The target is a type II toxin-antitoxin system mRNA interferase toxin of the RelE/StbE family, from the Terrabacteria group.

Target sequence: MPSYRSFVFTDTFLDSYTSRDFSAADRARFKRALRLLDEDERHPSLRLHQLQGPLAGVWSVSASDVLRITFERLDGGRKLLGVCSRHYDR

Starting minibinder sequence: MASRPYVAAYELGPEEEREFLRRFRLFRKALPDRDLFQIEQDLGGPLSDIYVFAMRPASEEERRALAEALAGFDIEARDEP

Predicted complex (target, then binder):
């Protein structure tokens, strides 16, 4: 069985990560957040939290004040990457 | 039987990374077995090293389709990352 690193790169993640909404600088911030998440998901800058309501079971981390990445947890500590997004409020 | 952890490896600059991932996602969406090829990305440094895995032995057609979708990127030998 091939070995993954910590993350599964989903179509949803790749669609959002590569969208025209994000600059190269934004992508560098997403990558830094993923590196921190892999190293220490409790790092304060990540502001790790679980989403509520219809998205229960989905987790969120911050890549900046406005940039976020979601994920779900898999067996063995791996993370199924969700969406890259920009949030100005909430 | 020799085991190969990667079917292909790429070393990409920031602009190449985006285009590579764009093509890879389009290619994966078009496959009947969308989970066959997966990637792993080295998340450090200014260059991106991306490794492609097959989750089962890929057919000749499947390997050719992958190579076609990613044509033009710098490809390392399949036996080494």
């Amino acid at each position: 069985m091939p070995s993954y690193r910590s993350f599964v790169f989903t179509d949803t993640f790749l669609d959002s990560y590569t969208s025209r909404d994000f600059s190269a600088a934004d992508r560098a911030r997403f990558k830094r957040a993923l590196r921190l998440l892999d190293e220490d998901e409790r790092h304060p800058s990540l502001r790790l939290h679980q989403l509520q309501g219809p998205l229960a079971g989905v987790w969120s981390v911050s890549a900046s004040d406005v940039l976020r990445i979601t994920f779900e947890r898999l067996d063995g500590g791996r993370k199924l990457l969700g969406v890259c997004s920009r949030h100005y409020d909430r | 039987m020799a085991s190969r952890p990667y079917v292909a490896a790429y070393e990409l600059g920031p602009e190449e990374e985006r285009e590579f991932l764009r093509r890879f996602r389009l290619f994966r969406k078009a496959l009947p077995d969308r989970d066959l090829f997966q990637i792993e990305q080295d998340l450090g440094g200014p260059l991106s090293d991306i490794y492609v895995f097959a989750m089962r032995p890929a057919s000749e057609e499947e390997r050719r389709a992958l190579a076609e979708a990613l044509a033009g990127f710098d490809i390392e030998a399949r036996d080494e990352p």

All structures and effects described here are computed, not measured by experiment.

## Variant 1: I39W

Put simply, I39W is predicted to make this binder stick to the target less tightly. Ile39, on binder strand 2, rests against target Phe9. The variant has no reliable bound model, so crowding by the larger tryptophan is only a possible explanation. The parent sequence, meaning the best design so far, stays unchanged.

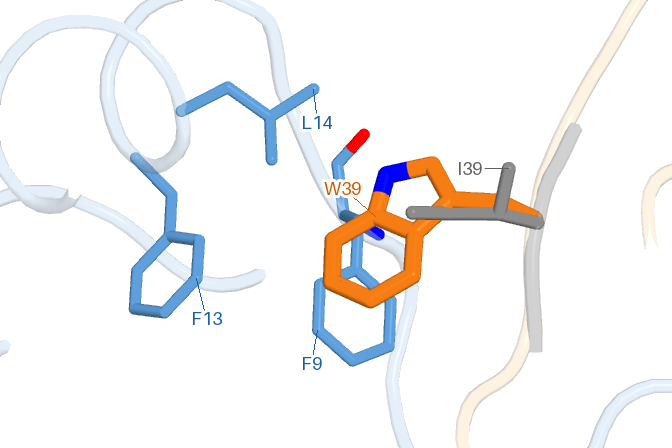
I39W laid onto the earlier pose near target Phe9, Phe13 and Leu14, with the old side chain gray, the new one orange and target residues blue. Throughout, dashed lines are the polar contacts of just the one model drawn; only those that persist from model to model count as bonds in the text.

## Variant 2: R25F/M55W

Relative to the parent sequence, R25F/M55W is predicted to bind worse. Arg25, on binder helix 1, touches target Leu14 and forms a salt bridge with Asp15, while binder loop residue Met55 has no stable contact. Phenylalanine cannot form that bridge, but the variant's placement is uncertain and neither swap can be blamed alone. Both are dropped.

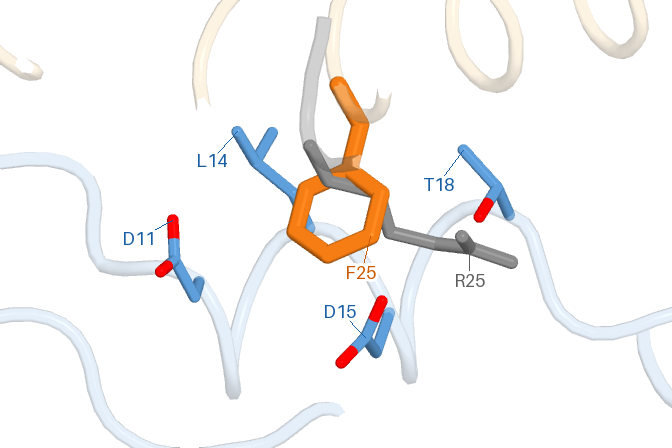
R25F near target Asp11, Leu14, Asp15 and Thr18.

## Variant 3: Q41W

The Q41W swap greatly enhances predicted affinity for the target. On binder strand 2, Gln41 only grazes target Phe9 and Lys31, whereas Trp41 lies against both and reaches target Tyr17. The broad indole ring probably fills space between these aromatic rings and the lysine's hydrocarbon stem. Q41W joins the parent sequence.

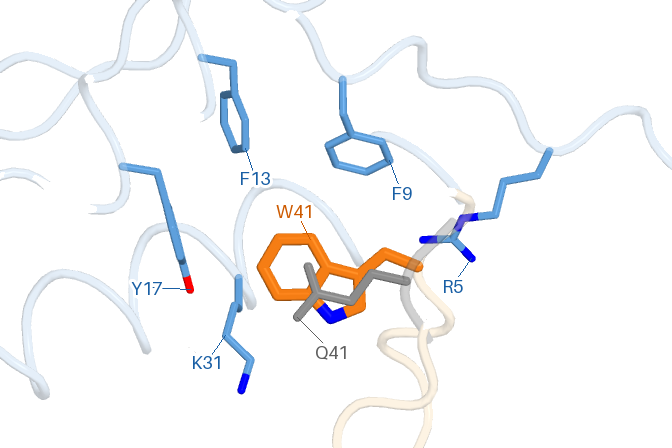
Q41W near target Phe9, Phe13, Tyr17 and Lys31.

## Variant 4: F24W

Following F24W, the modelled complex shows severely impaired binding. Phe24, on binder helix 1, sits against target Leu14, which tryptophan hardly reaches. Binder Arg28 loses its hydrogen bond to the target Phe9 backbone, and binder Glu40 leaves target Arg5. New contacts from binder Leu21 to target Thr18 and binder Phe53 to target Tyr4 apparently fail to compensate. Phe24 stays.

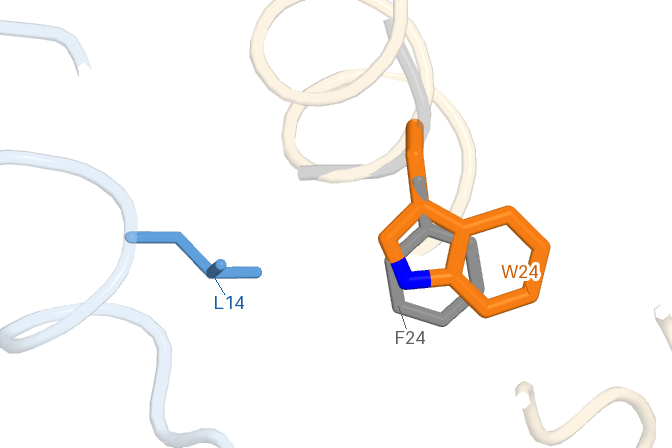
F24W beside target Leu14.

## Variant 5: L43A

Taken alone, L43A is predicted to loosen the binder's hold on the target. Leu43, in a binder loop, spans target Lys31, Leu34 and Arg35, while alanine reaches only Lys31. The loss of nonpolar surface may account for the decline, and Leu43 is retained.

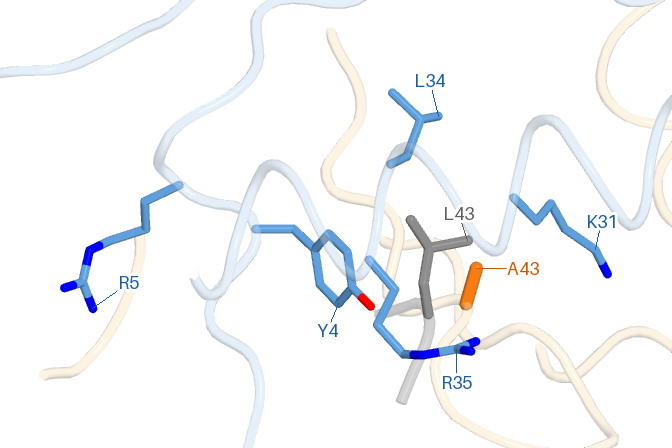
L43A near target Lys31, Leu34 and Arg35.

## Variant 6: A2K/D42A

One would expect A2K/D42A to bind about as tightly as the parent sequence. Neither binder position, 2 in a loop or 42 on strand 2, holds a lasting target contact before or after, which probably explains why the charge changes matter little. Neither swap is kept.

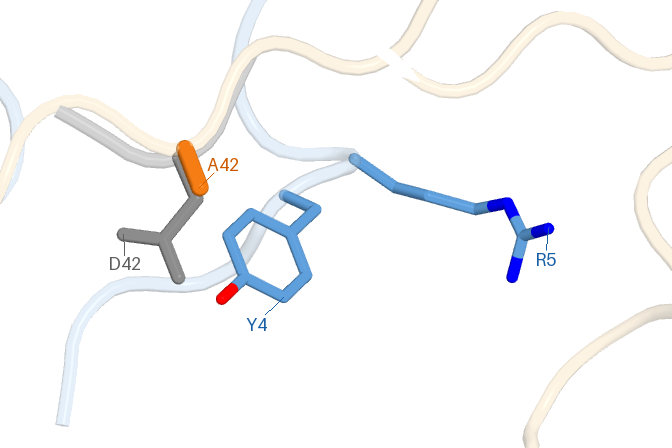
D42A near target Tyr4 and Arg5.

## Variant 7: R18A/R28L

In short, R18A/R28L weakens predicted binding. On binder helix 1, Ala18 gives up arginine's hydrogen bond to the target Thr18 backbone, though it also removes a positive charge near target Arg27. Binder Leu28 loses both the hydrogen bond to the target Phe9 backbone and the salt bridge to Asp11.

The binder shifts, bringing its Arg22 to target Thr18 and close to Arg27, and its Arg25 to target Asp11. These replacements seem insufficient, and both swaps are discarded.

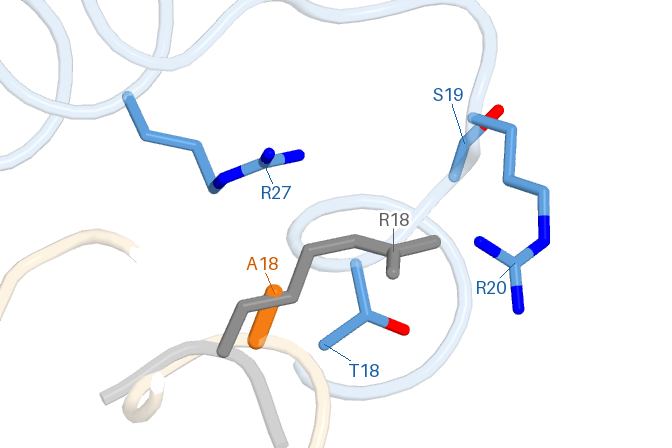
R18A near target Thr18, Ser19, Arg20 and Arg27.

## Variant 8: A2N/L43Q

Compared with the parent sequence, A2N/L43Q is computed to bind worse. Binder position 2 still makes no stable contact. Binder Gln43 hydrogen-bonds to target Lys31 and touches Tyr4, but loses Leu34 and Arg35, suggesting that a polar amide suits this patch less well than leucine. The pair is dropped.

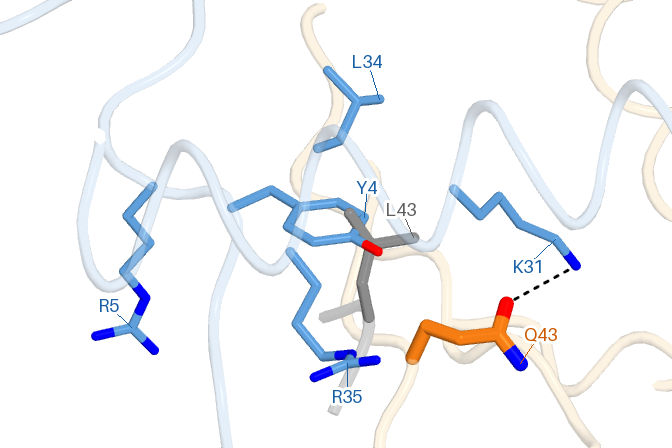
L43Q near target Tyr4, Lys31, Leu34 and Arg35.

## Variant 9: I39L

The I39L swap is roughly neutral for predicted affinity. Binder Leu39 only brushes target Phe9 and Leu14, where isoleucine sits firmly against Phe9. Together with I39W, this suggests that moderate size matters more here than exact shape. Ile39 stays.

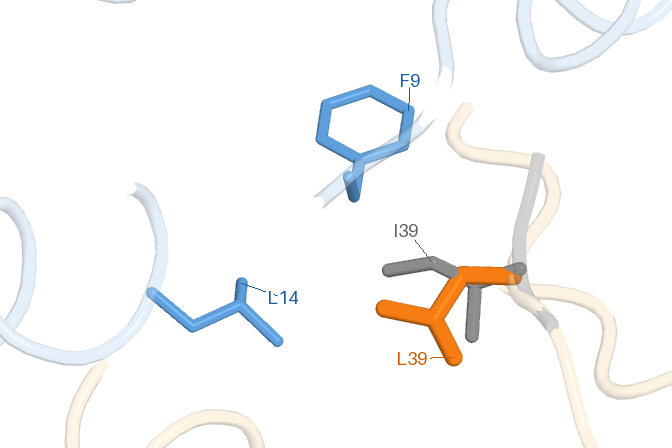
I39L near target Phe9 and Leu14.

## Variant 10: R25K/L43T

Following R25K/L43T, the complex shows essentially unchanged modelled binding. Binder Lys25 preserves the contact with target Leu14 and the bridge to Asp15, and also touches Asp11. Binder Thr43 reaches only target Lys31, as alanine does, so its contacts alone do not explain why this variant fares better than L43A. Neither swap is carried forward.

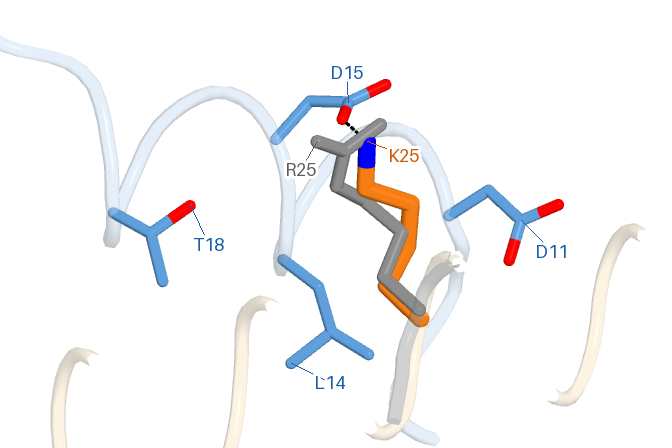
R25K near target Asp11, Leu14, Asp15 and Thr18.

## Variant 11: A2R/F24L

As modelled, A2R/F24L may well bind as tightly as the parent sequence. Binder position 2 remains without a stable partner, binder Leu24 loses phenylalanine's contact with target Leu14, and binder Leu43 slips off target Arg35. Position 24 thus seems to tolerate shrinking better than growing. The parent sequence is unchanged.

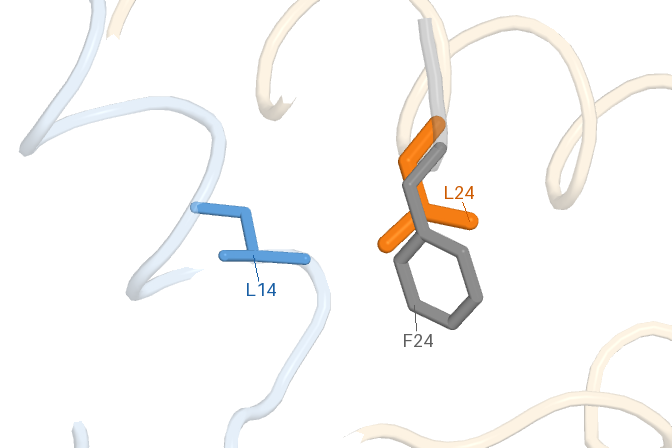
F24L beside target Leu14.

## Variant 12: G44E

One would expect G44E to bind about as well as the parent sequence. Glutamate in this binder loop could in principle pair with target Arg35, but like glycine it only skims that residue. Binder Glu40 also loses contact with target Arg5. The swap is not kept.

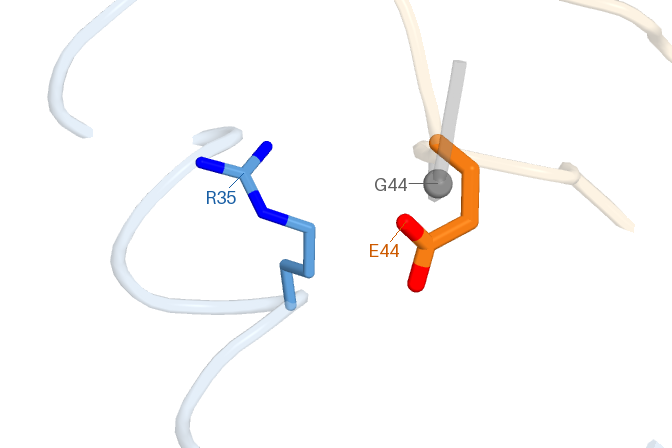
G44E beside target Arg35.

## Variant 13: R25H/R28Q

Put simply, R25H/R28Q is predicted to make the binder stick far less tightly. Binder Arg25 and Arg28 form salt bridges to target Asp15 and Asp11 respectively, and Arg28 also bonds to the target Phe9 backbone. Removing both charges opposite this acidic patch is a plausible cause, although no dependable bound structure shows the new contacts. Both swaps are discarded.

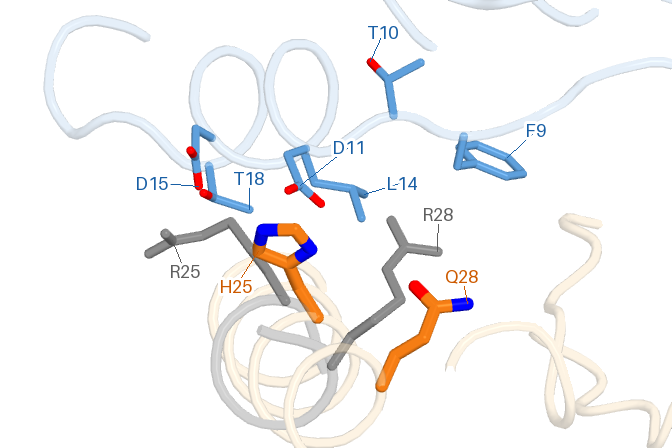
R25H/R28Q near target Phe9, Asp11, Leu14 and Asp15.

## Variant 14: E40A/L43I

Relative to the parent sequence, E40A/L43I is predicted to bind about the same. On binder strand 2, Ala40 touches target Tyr4 in place of Arg5. Binder Ile43 loses target Arg35 but keeps Lys31 and Leu34, so another branched nonpolar residue appears adequate. Neither swap is adopted.

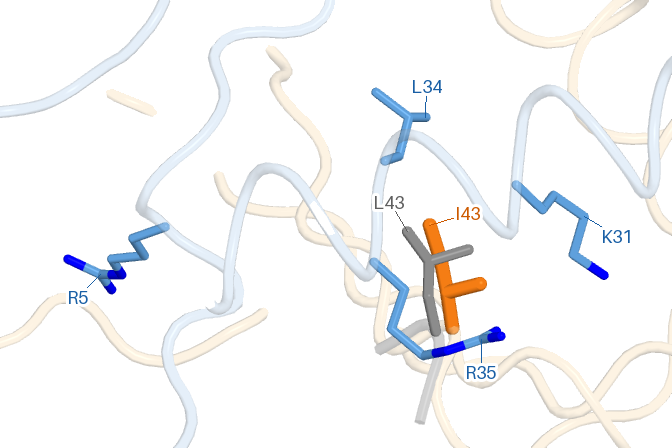
L43I near target Lys31, Leu34 and Arg35.

## Variant 15: R25Y/G44S

The R25Y/G44S pair enhances predicted affinity. Binder Tyr25 gives up the salt bridge to target Asp15 but lies across Asp11, Leu14 and Asp15, while binder Ser44, like glycine, only grazes target Arg35. A ring with a polar tip may suit this mixed nonpolar and acidic surface, though neither swap is tested alone. Both join the parent sequence.

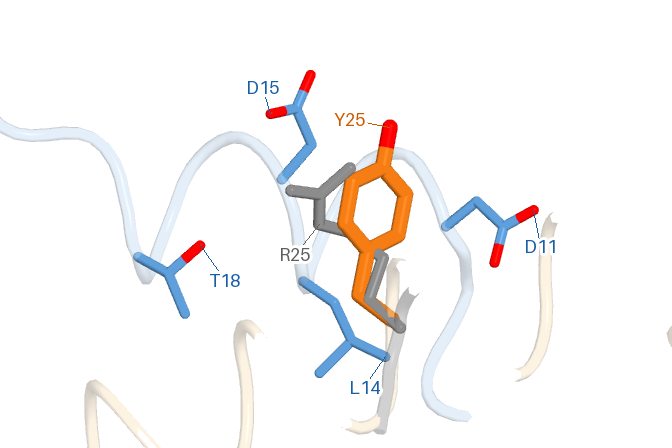
R25Y near target Asp11, Leu14, Asp15 and Thr18.

## Variant 16: E40Q

Following E40Q, the modelled complex shows impaired binding. Binder Glu40 and Gln40 both rest against target Arg5, so the contacts do not explain the decline. Lost charge is not a sufficient explanation either, since alanine is tolerated here in E40A/L43I. Glu40 stays.

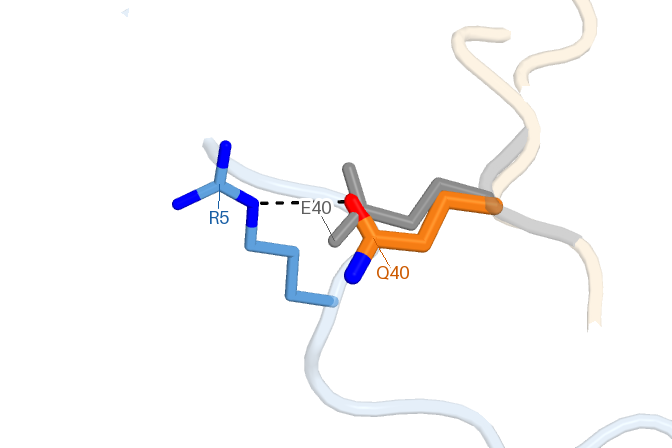
E40Q beside target Arg5.

## Variant 17: R28W/L43M

Taken together, the R28W/L43M swaps are predicted to give much weaker binding than the parent sequence. Binder Trp28 touches target Phe9, Thr10 and Leu14, but loses arginine's backbone hydrogen bond and salt bridge. Binder Met43 keeps target Lys31 and Leu34, adds Tyr4, and bonds through its own backbone to target Arg35.

The binder shifts, its Ser48 gaining a hydrogen bond to target Lys31 and its Leu21 leaving target Leu14. Extra packing seems a poor replacement for Arg28's polar contacts, though either swap could contribute. Neither is kept.

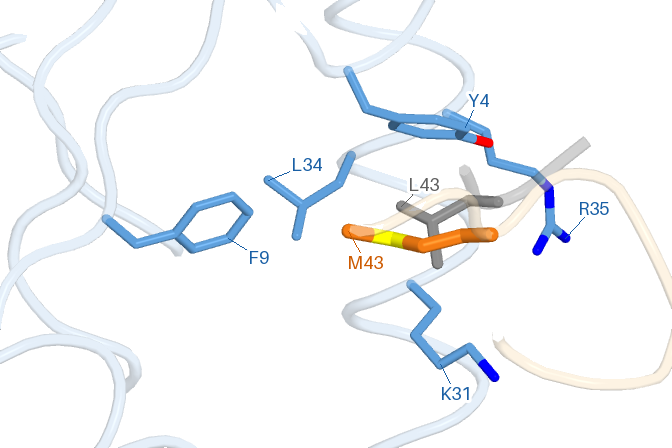
L43M near target Tyr4, Lys31, Leu34 and Arg35.

## Variant 18: K29R/S44R

One would expect K29R/S44R to bind more tightly than the parent sequence. On binder helix 1, Lys29 has no stable contact at this stage, while Arg29 just reaches target Asp11. Binder Arg44 trades serine's glancing contact with target Arg35 for packing against Tyr4. Arginine's reach and flat tip may help, but the two effects cannot be separated. Both swaps are kept.

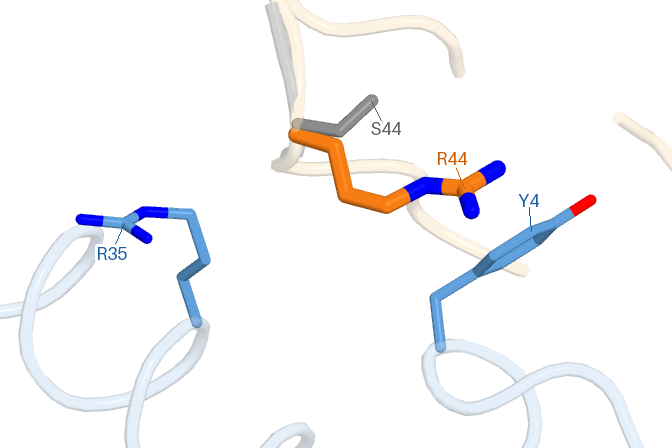
S44R near target Tyr4 and Arg35.

## What the target wants

The best design carries R25Y/K29R/Q41W/G44R. It has a confidently modelled interface and is predicted to bind far better than the start.

Final sequence: MASRPYVAAYELGPEEEREFLRRFYLFRRALPDRDLFQIEWDLRGPLSDIYVFAMRPASEEERRALAEALAGFDIEARDEP

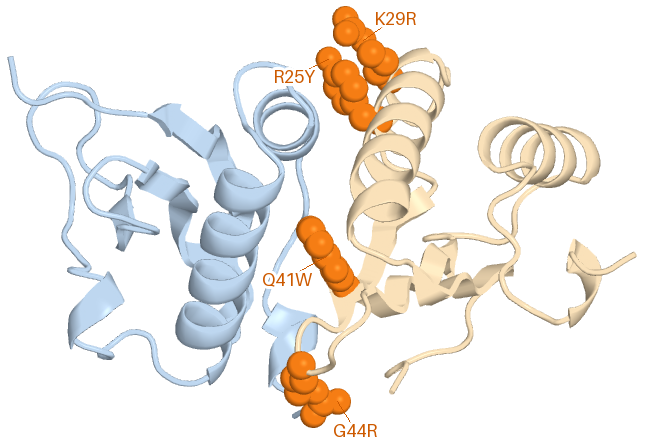
The final complex, with the target pale blue, the binder pale orange and side chains that differ from the start as orange spheres.

The predictions most clearly favor tryptophan at binder position 41, which ends up against target Phe9, Phe13, Tyr17 and Lys31. Around it, they favor medium-sized aliphatic residues at 39, facing target Phe9, and at 43, facing target Lys31 and Leu34. Glutamate is preferred to glutamine at 40.

On binder helix 1, they favor keeping Arg28 for the target Phe9 backbone and Asp11: every variant replacing it fares worse, although each includes a second swap. Binder Tyr25, Arg29 and loop residue Arg44 are favored only on the evidence of paired swaps. Binder Glu17, Arg18 and Leu21 also carry the modelled interface, meeting target Lys31, Thr18 and Leu14 respectively, but their individual roles are untested.

The predictions argue against tryptophan at binder positions 24 and 39, and against alanine or probably glutamine at 43. Added bulk appears to help only where the target leaves room for it.